User: The target is a DUF695 domain-containing protein from Myxococcota.

Target sequence: MTSTDETDPLVRRLGERVIRVDGARVGAIVESAFPFVLGRIDWRKVPGAQIRVAPPERAAGANCGPGTLDTRSYVEEVKRFFERCVSGTETRPDDWVVYIGDNSDCDYEVKLEAVAELLDEVAEIPEHKYVFPRDASWCFMWSFEDDLHFGRRP

Starting minibinder: MEKITELEKEIGLKLIEKINAYRVHLGLPESSSIDEIIQFVEDNFQAPEKRDALVSILEKYKAELEQ

A model of the two together, with the target as the first chain:
């Protein structure tokens, strides 16, 4: 029995716009394209990377005082950053991109246009999250500490 | 050293919980050592000013517990 059936929340929400993929294969793609340190992309070694540093309280989670964005509200900022960065690329809305969450059981390919919905589903998982096209020409990362990164393959 | 604020205490507690949830996923035990939590932040967070602020909060939290 495959683990991609109706019990997978992403498959249930996104339908034909998401497929499960072999995590070892897609992980190798991004690891060969971008520099890693201690199990994550070392963005200090990616020239021209765009970075949005989240406030310290976001690293701990939502609800840390007045004006602190909870995770549901923060996801909207994540989507805006992602969409702004990707709009400068050749990737089209109906193209497939890879999603990797390093604390998730499965990795996926997803239509670019559906990434925003995917982010809603994975937002609460404490992990490093990556989105990149199949050729890894660019990579977006939403880190465990809630910083946002975008860069082109060095 | 300034006394930890209630906001900083909440940040420290939530950060420890979040790091331990991630550790458990990796097959590691939860850590009751604030020094291990600090080391995780120092090793893994790449924005230096934010990293330093969080380490400062965790050090204040540790000092509060040692009273």
């Amino acid at each position: 029995m495959t683990s991609t059936d109706e019990t997978d929340p992403l498959v249930r929400r996104l339908g034909e716009r998401v497929i499960r993929v072999d995590g070892a294969r897609v992980g190798a793609i991004v690891e060969s394209a971008f520099p890693f340190v201690l199990g994550r992309i070392d963005w200090r070694k990616v020239p021209g990377a765009q970075i949005r540093v989240a406030p310290p309280e976001r690293a701990a989670g939502a609800n840390c005082g007045p004006g602190t964005l909870d995770t549901r509200s923060y996801v909207e900022e994540v989507k805006r950053f992602f969409e702004r960065c990707v709009s400068g690329t050749e990737t089209r809305p109906d193209d497939w991109v890879v999603y990797i969450g390093d604390n998730s059981d499965c990795d996926y390919e997803v239509k670019l246009e559906a990434v925003a919905e995917l982010l809603d589903e994975v937002a609460e998982i404490p992990e490093h999250k990556y989105v990149f096209p199949r050729d890894a020409s660019w990579c977006f990362m939403w880190s465990f500490e809630d910083d946002l990164h975008f860069g082109r393959r060095p | 050293m300034e006394k930890i604020t209630e906001l900083e205490k909440e940040i420290g507690l939530k950060l420890i919980e979040k790091i331990n949830a991630y550790r458990v996923h990796l097959g590691l035990p939860e850590s009751s050592s604030i020094d291990e939590i600090i080391q995780f932040v120092e090793d893994n967070f790449q924005a230096p000013e934010k990293r330093d602020a969080l380490v400062s909060i965790l050090e204040k939290y540790k000092a509060e517990l040692e009273q």

All structures and binding effects here come from computation rather than measurement.

What does H25L do to the binder?

Model: Computed binding goes down sharply. The binder's H25, in helix 1, hydrogen-bonds to and rests against target N103. Leucine cannot form that bond, which may be why the mutant has no reliable placement.

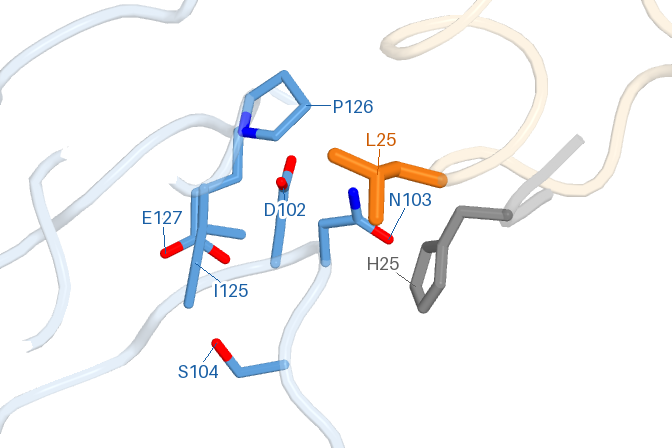
H25L overlaid on the earlier pose near target D102 and N103, with the old side chain gray, the new orange and the target blue. The close-ups each come from a single predicted structure, whose polar contacts are dashed; only those that persist from model to model count as bonds in the text.

User: What about Y22M?

Model: It is predicted to bind far worse. Y22, also in helix 1, hydrogen-bonds to target D102 and lies against target F144. Methionine has neither hydroxyl nor ring, and its binding mode is uncertain.

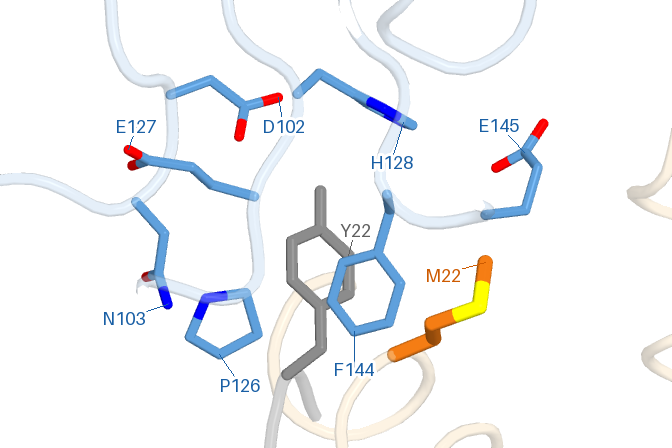
Y22M with target D102 and F144.

User: And K50W, in helix 3?

Model: The modelled interaction gets much weaker. Lysine forms a salt bridge with target D147 and hydrogen-bonds to the target backbone at A54 and E145. Bulky, uncharged tryptophan probably cannot replace that network, and no convincing complex emerges.

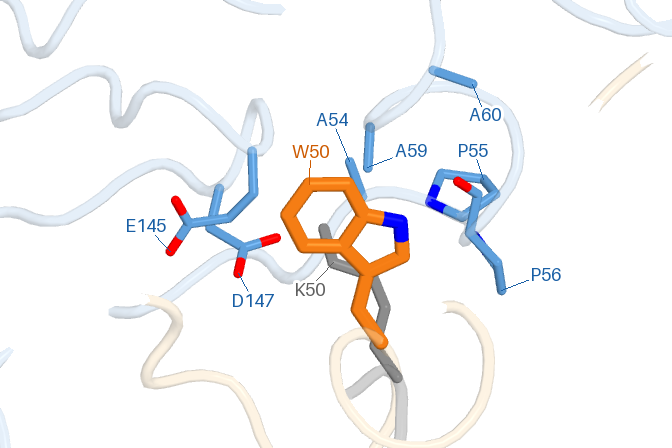
K50W overlaid on the earlier pose near target A54, E145 and D147.

User: How does I11Y fare?

Model: It is predicted to impair binding severely. I11, in helix 1, sits against target E57. Tyrosine may be too large there, though the mutant's position is too uncertain to tell.

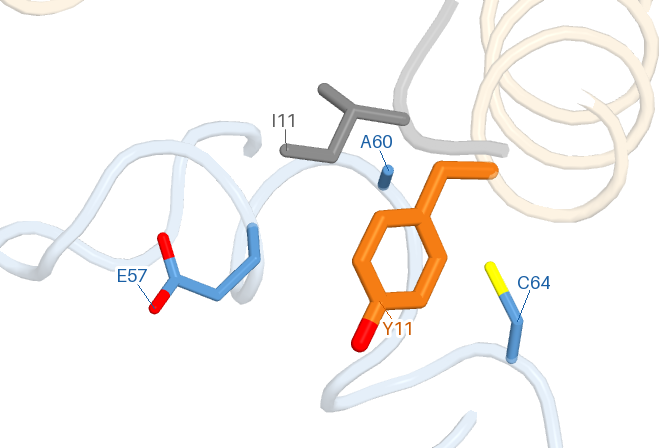
I11Y with target E57, A60 and C64.

User: What happens with F45S?

Model: Computed binding drops steeply, leaving no dependable pose. From a binder loop, F45 covers target F144 and E145. Small, polar serine presumably cannot supply the same nonpolar surface.

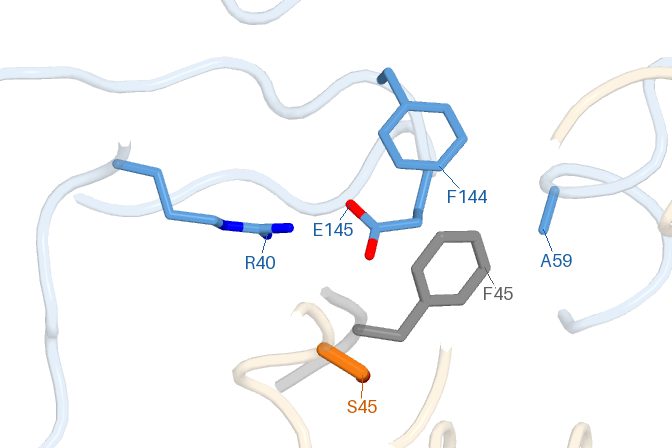
F45S with target F144 and E145.

User: What about Y22G?

Model: The mutant is predicted to bind worse. Glycine gives up tyrosine's contacts with target D102 and F144 and only grazes target N103 and P126. The binder also loses H25's hydrogen bond to target N103 and E10's contact with target C64, suggesting that tyrosine helps seat the helix.

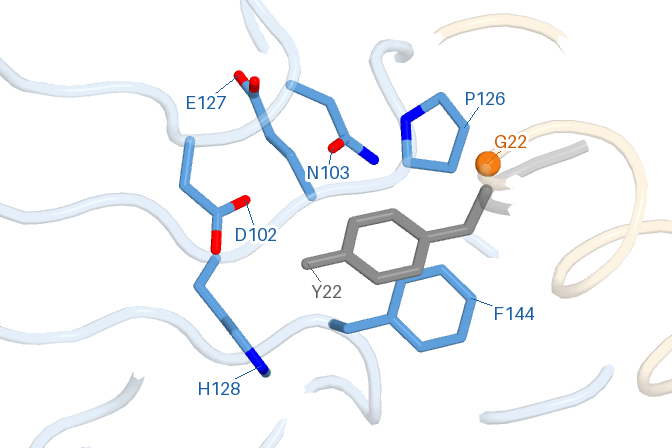
Y22G with target D102, N103, P126 and F144.

User: And K14I, in helix 1?

Model: This mutation is predicted to be deleterious. Lysine and isoleucine both lean on target A60, so the contacts leave the decline unexplained.

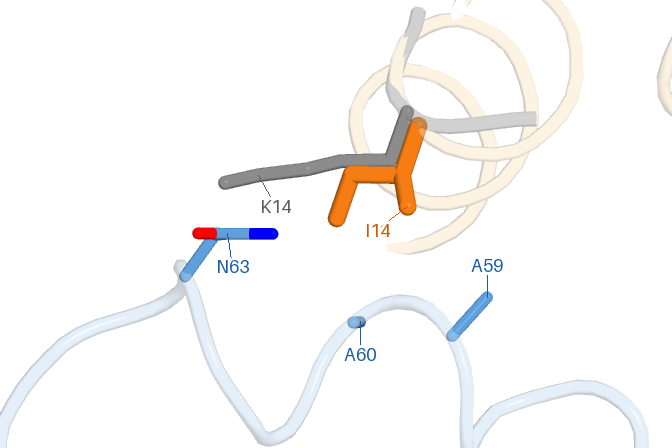
K14I with target A59, A60 and N63.

User: What does K18E do?

Model: The modelled interaction weakens greatly. K18, in helix 1, hydrogen-bonds to the target backbone at A59 and F144 and touches target P126. Glutamate cannot donate to backbone carbonyls and may be repelled by nearby target D146. No trustworthy arrangement is found.

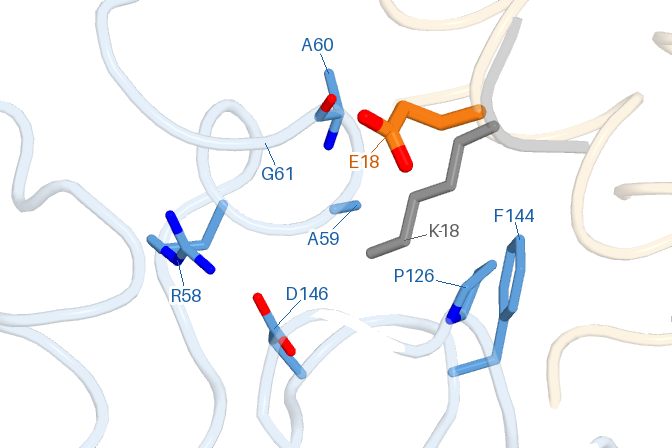
K18E overlaid on the earlier pose near target A59, F144 and D146.

User: How about its neighbor, with I19H?

Model: Computed binding probably goes down. Isoleucine nestles against target F144, which the more polar histidine hardly reaches, and the binder's Y22 loses its hydrogen bond to target D102.

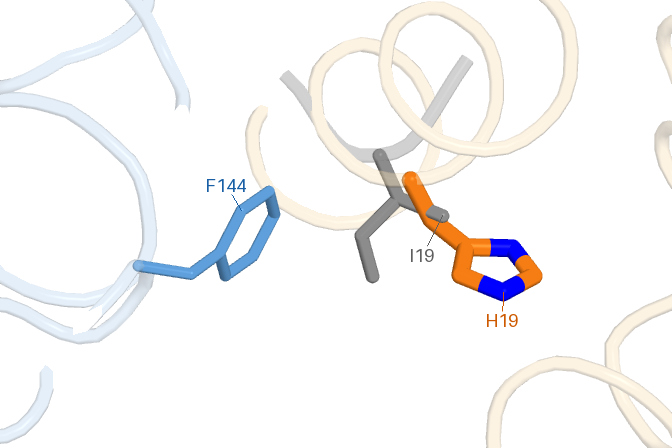
I19H with target F144.

User: What comes of L15W?

Model: It is predicted to improve binding, and becomes the incumbent. L15, in helix 1, only brushes target A59 and A60. Tryptophan reaches target A59, F144 and E145 and hydrogen-bonds to the backbone of target P56, apparently filling underused space. Elsewhere, binder E10 gains a hydrogen bond to target T68, while binder K18 and Q46 each lose one to the target backbone.

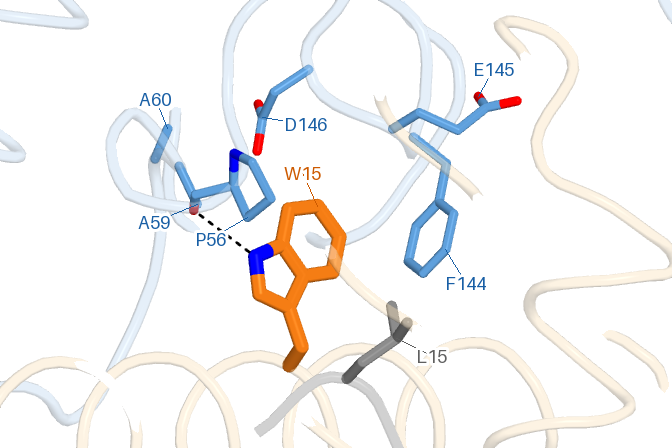
L15W with target P56, A59, F144 and E145.

User: From there, what about W15Y?

Model: The modelled interaction gets weaker, so W15 stays. Tyrosine touches target P56 and A59 but loses the backbone hydrogen bond and the contacts with target F144 and E145. Tryptophan's larger ring and its NH seem better suited to spanning the two target loops.

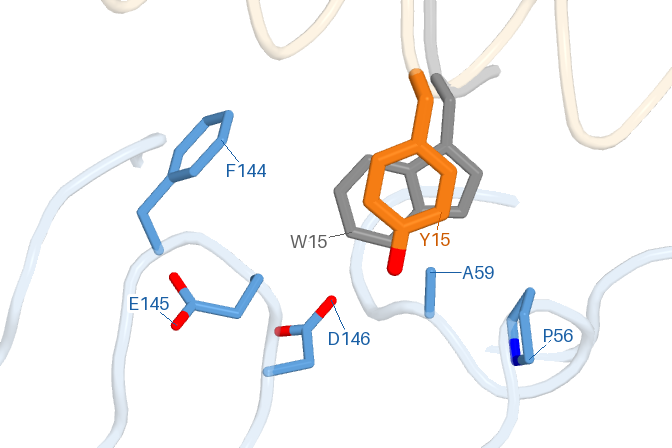
W15Y with target P56, A59, F144 and E145.

User: And Y22W?

Model: Computed binding falls below the incumbent's. Tryptophan touches target D102, E127, H128 and F144, but lacks tyrosine's hydrogen bond to D102 and its contact with target P126. All three replacements lose ground, suggesting that this site favors a hydroxyl-bearing ring.

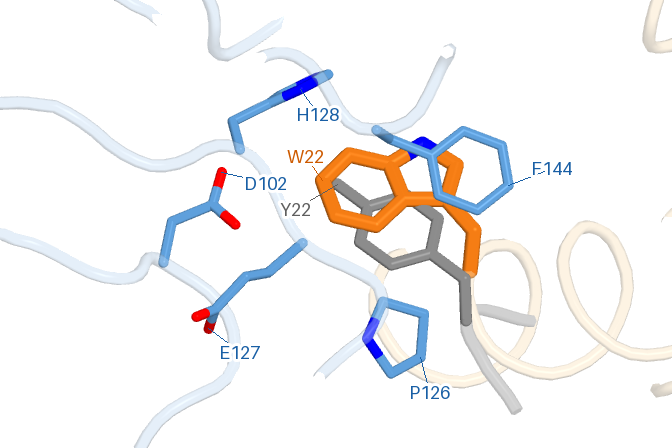
Y22W with target D102, P126, H128 and F144.

User: What does K14D do?

Model: It is predicted to impair binding. In the incumbent, K14 lies along target A59, C64 and L69. Short, charged aspartate only skims target A59, A60 and A62, and probably suits this nonpolar patch poorly. Binder E10 and I11 also lose their respective contacts with target T68 and L69.

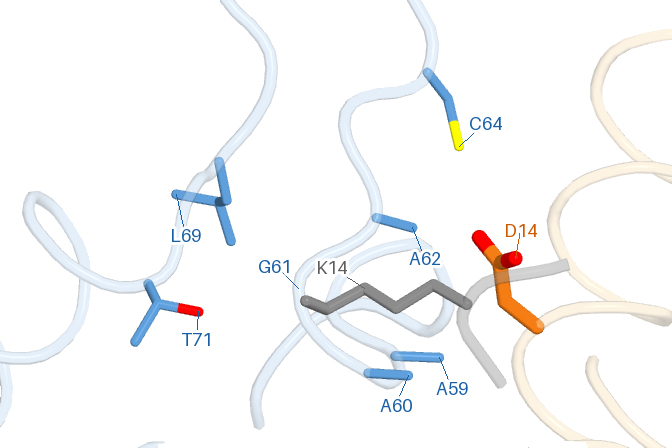
K14D with target A59, C64 and L69.

User: How does E17M fare?

Model: The prediction is for much worse binding, with no well-defined complex. The incumbent's E17, in helix 1, touches and hydrogen-bonds to target N63. Methionine has similar length but is a poor hydrogen-bond partner.

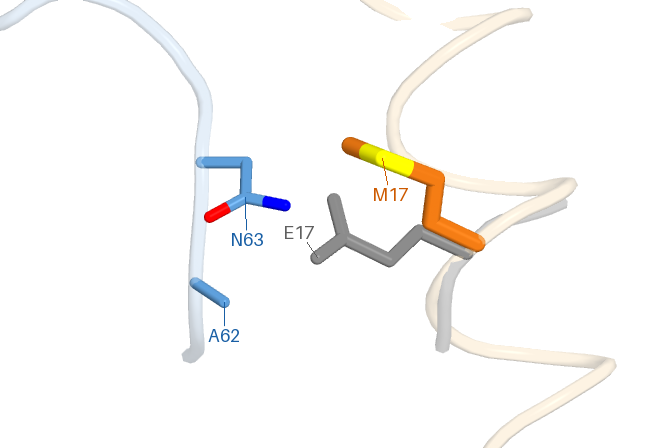
E17M overlaid on the earlier pose near target A62 and N63.

User: And E17V?

Model: This is predicted to be strongly deleterious too, again without a credible pose. Valine is short and cannot replace glutamate's bond to target N63. Both nonpolar replacements point to a preference for polarity here.

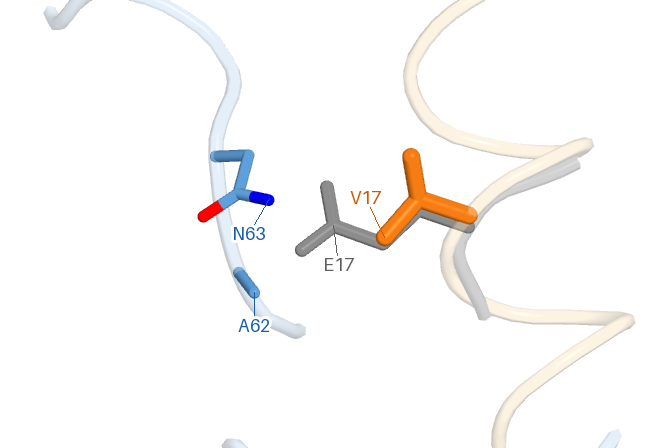
E17V overlaid on the earlier pose near target A62 and N63.

User: What about K14L?

Model: Computed binding goes up, and K14L joins L15W in the incumbent. Leucine keeps only lysine's contact with target L69, a plausible hydrophobic pairing. Binder W15 gains contact with target D146 and binder Y22 a hydrogen bond to target H128, although binder K18 loses its hold on target P126 and the F144 backbone. Hydrophobicity alone does not seem sufficient, given K14I. Leucine's shape or greater helix preference may matter, but isoleucine was tried without W15.

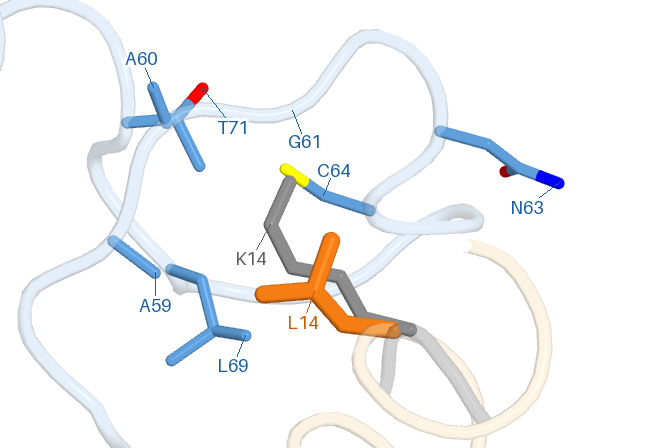
K14L with target A59, C64 and L69.

User: What does H25L do in this background?

Model: Once more, the modelled interaction becomes far weaker and the placement unreliable. Here H25 hydrogen-bonds to both target N103 and the backbone of target D102. Leucine's side chain can do neither, which likely explains the loss.

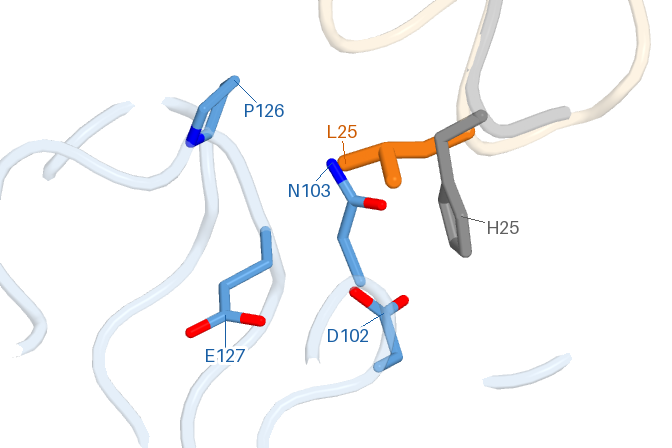
H25L overlaid on the earlier pose near target D102 and N103.

User: And L26K?

Model: The mutant is predicted to bind worse. L26, in helix 1, has no consistent target contact, whereas lysine forms a salt bridge with target D102 and touches target N103. However, binder H25 trades its side-chain bond to N103 for other hydrogen bonds, and binder Y22 loses its bond to target H128. The salt bridge seems not to repay this rearrangement.

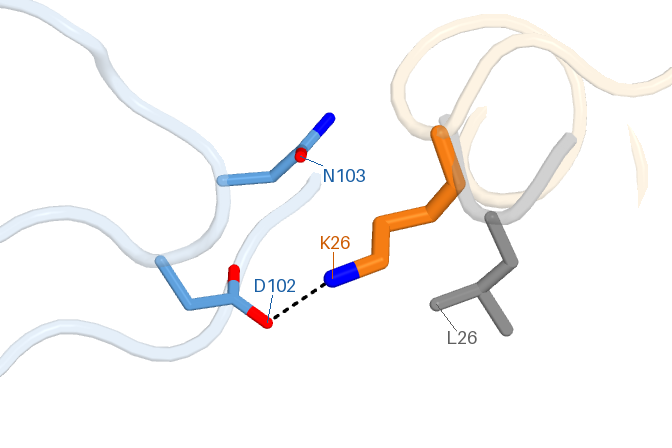
L26K with target D102 and N103.

User: Which design comes out best overall?

Model: The one carrying L15W and K14L, which is predicted to bind far better than the start and has a confidently modelled interface.

Its sequence is: MEKITELEKEIGLLWIEKINAYRVHLGLPESSSIDEIIQFVEDNFQAPEKRDALVSILEKYKAELEQ

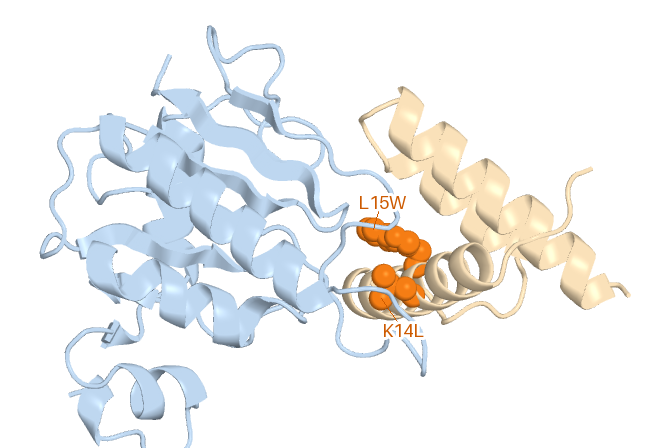
The whole final complex, with the target pale blue, the binder pale orange and side chains that differ from the start as orange spheres.

User: What does this target want from a binder?

Model: The predictions favor a helix that brings both nonpolar and hydrogen-bonding side chains to the target's loops. On the binder, they favor tryptophan at 15, reaching from target P56 to E145 and D146, with L14 against target L69 and a compact I11 against target P56, E57 and L69. Binder F45 covers target F144 and E145, and isoleucine is probably preferable to histidine at 19.

The favored polar anchors are binder Y22 for target D102 and H128, binder H25 for target D102 and N103, and the binder's lysines at 18 and 50, which pair with target D146 and D147 respectively and bond to the target backbone. Glutamate is favored at binder position 17, although its bond to target N63 is not among the final design's contacts.

The predictions argue against swapping these polar residues for nonpolar ones, placing acids at binder positions 14 or 18, putting bulky rings at 11 or 50, shrinking the aromatics at 15, 22 or 45, or adding a salt bridge that disturbs neighboring hydrogen bonds.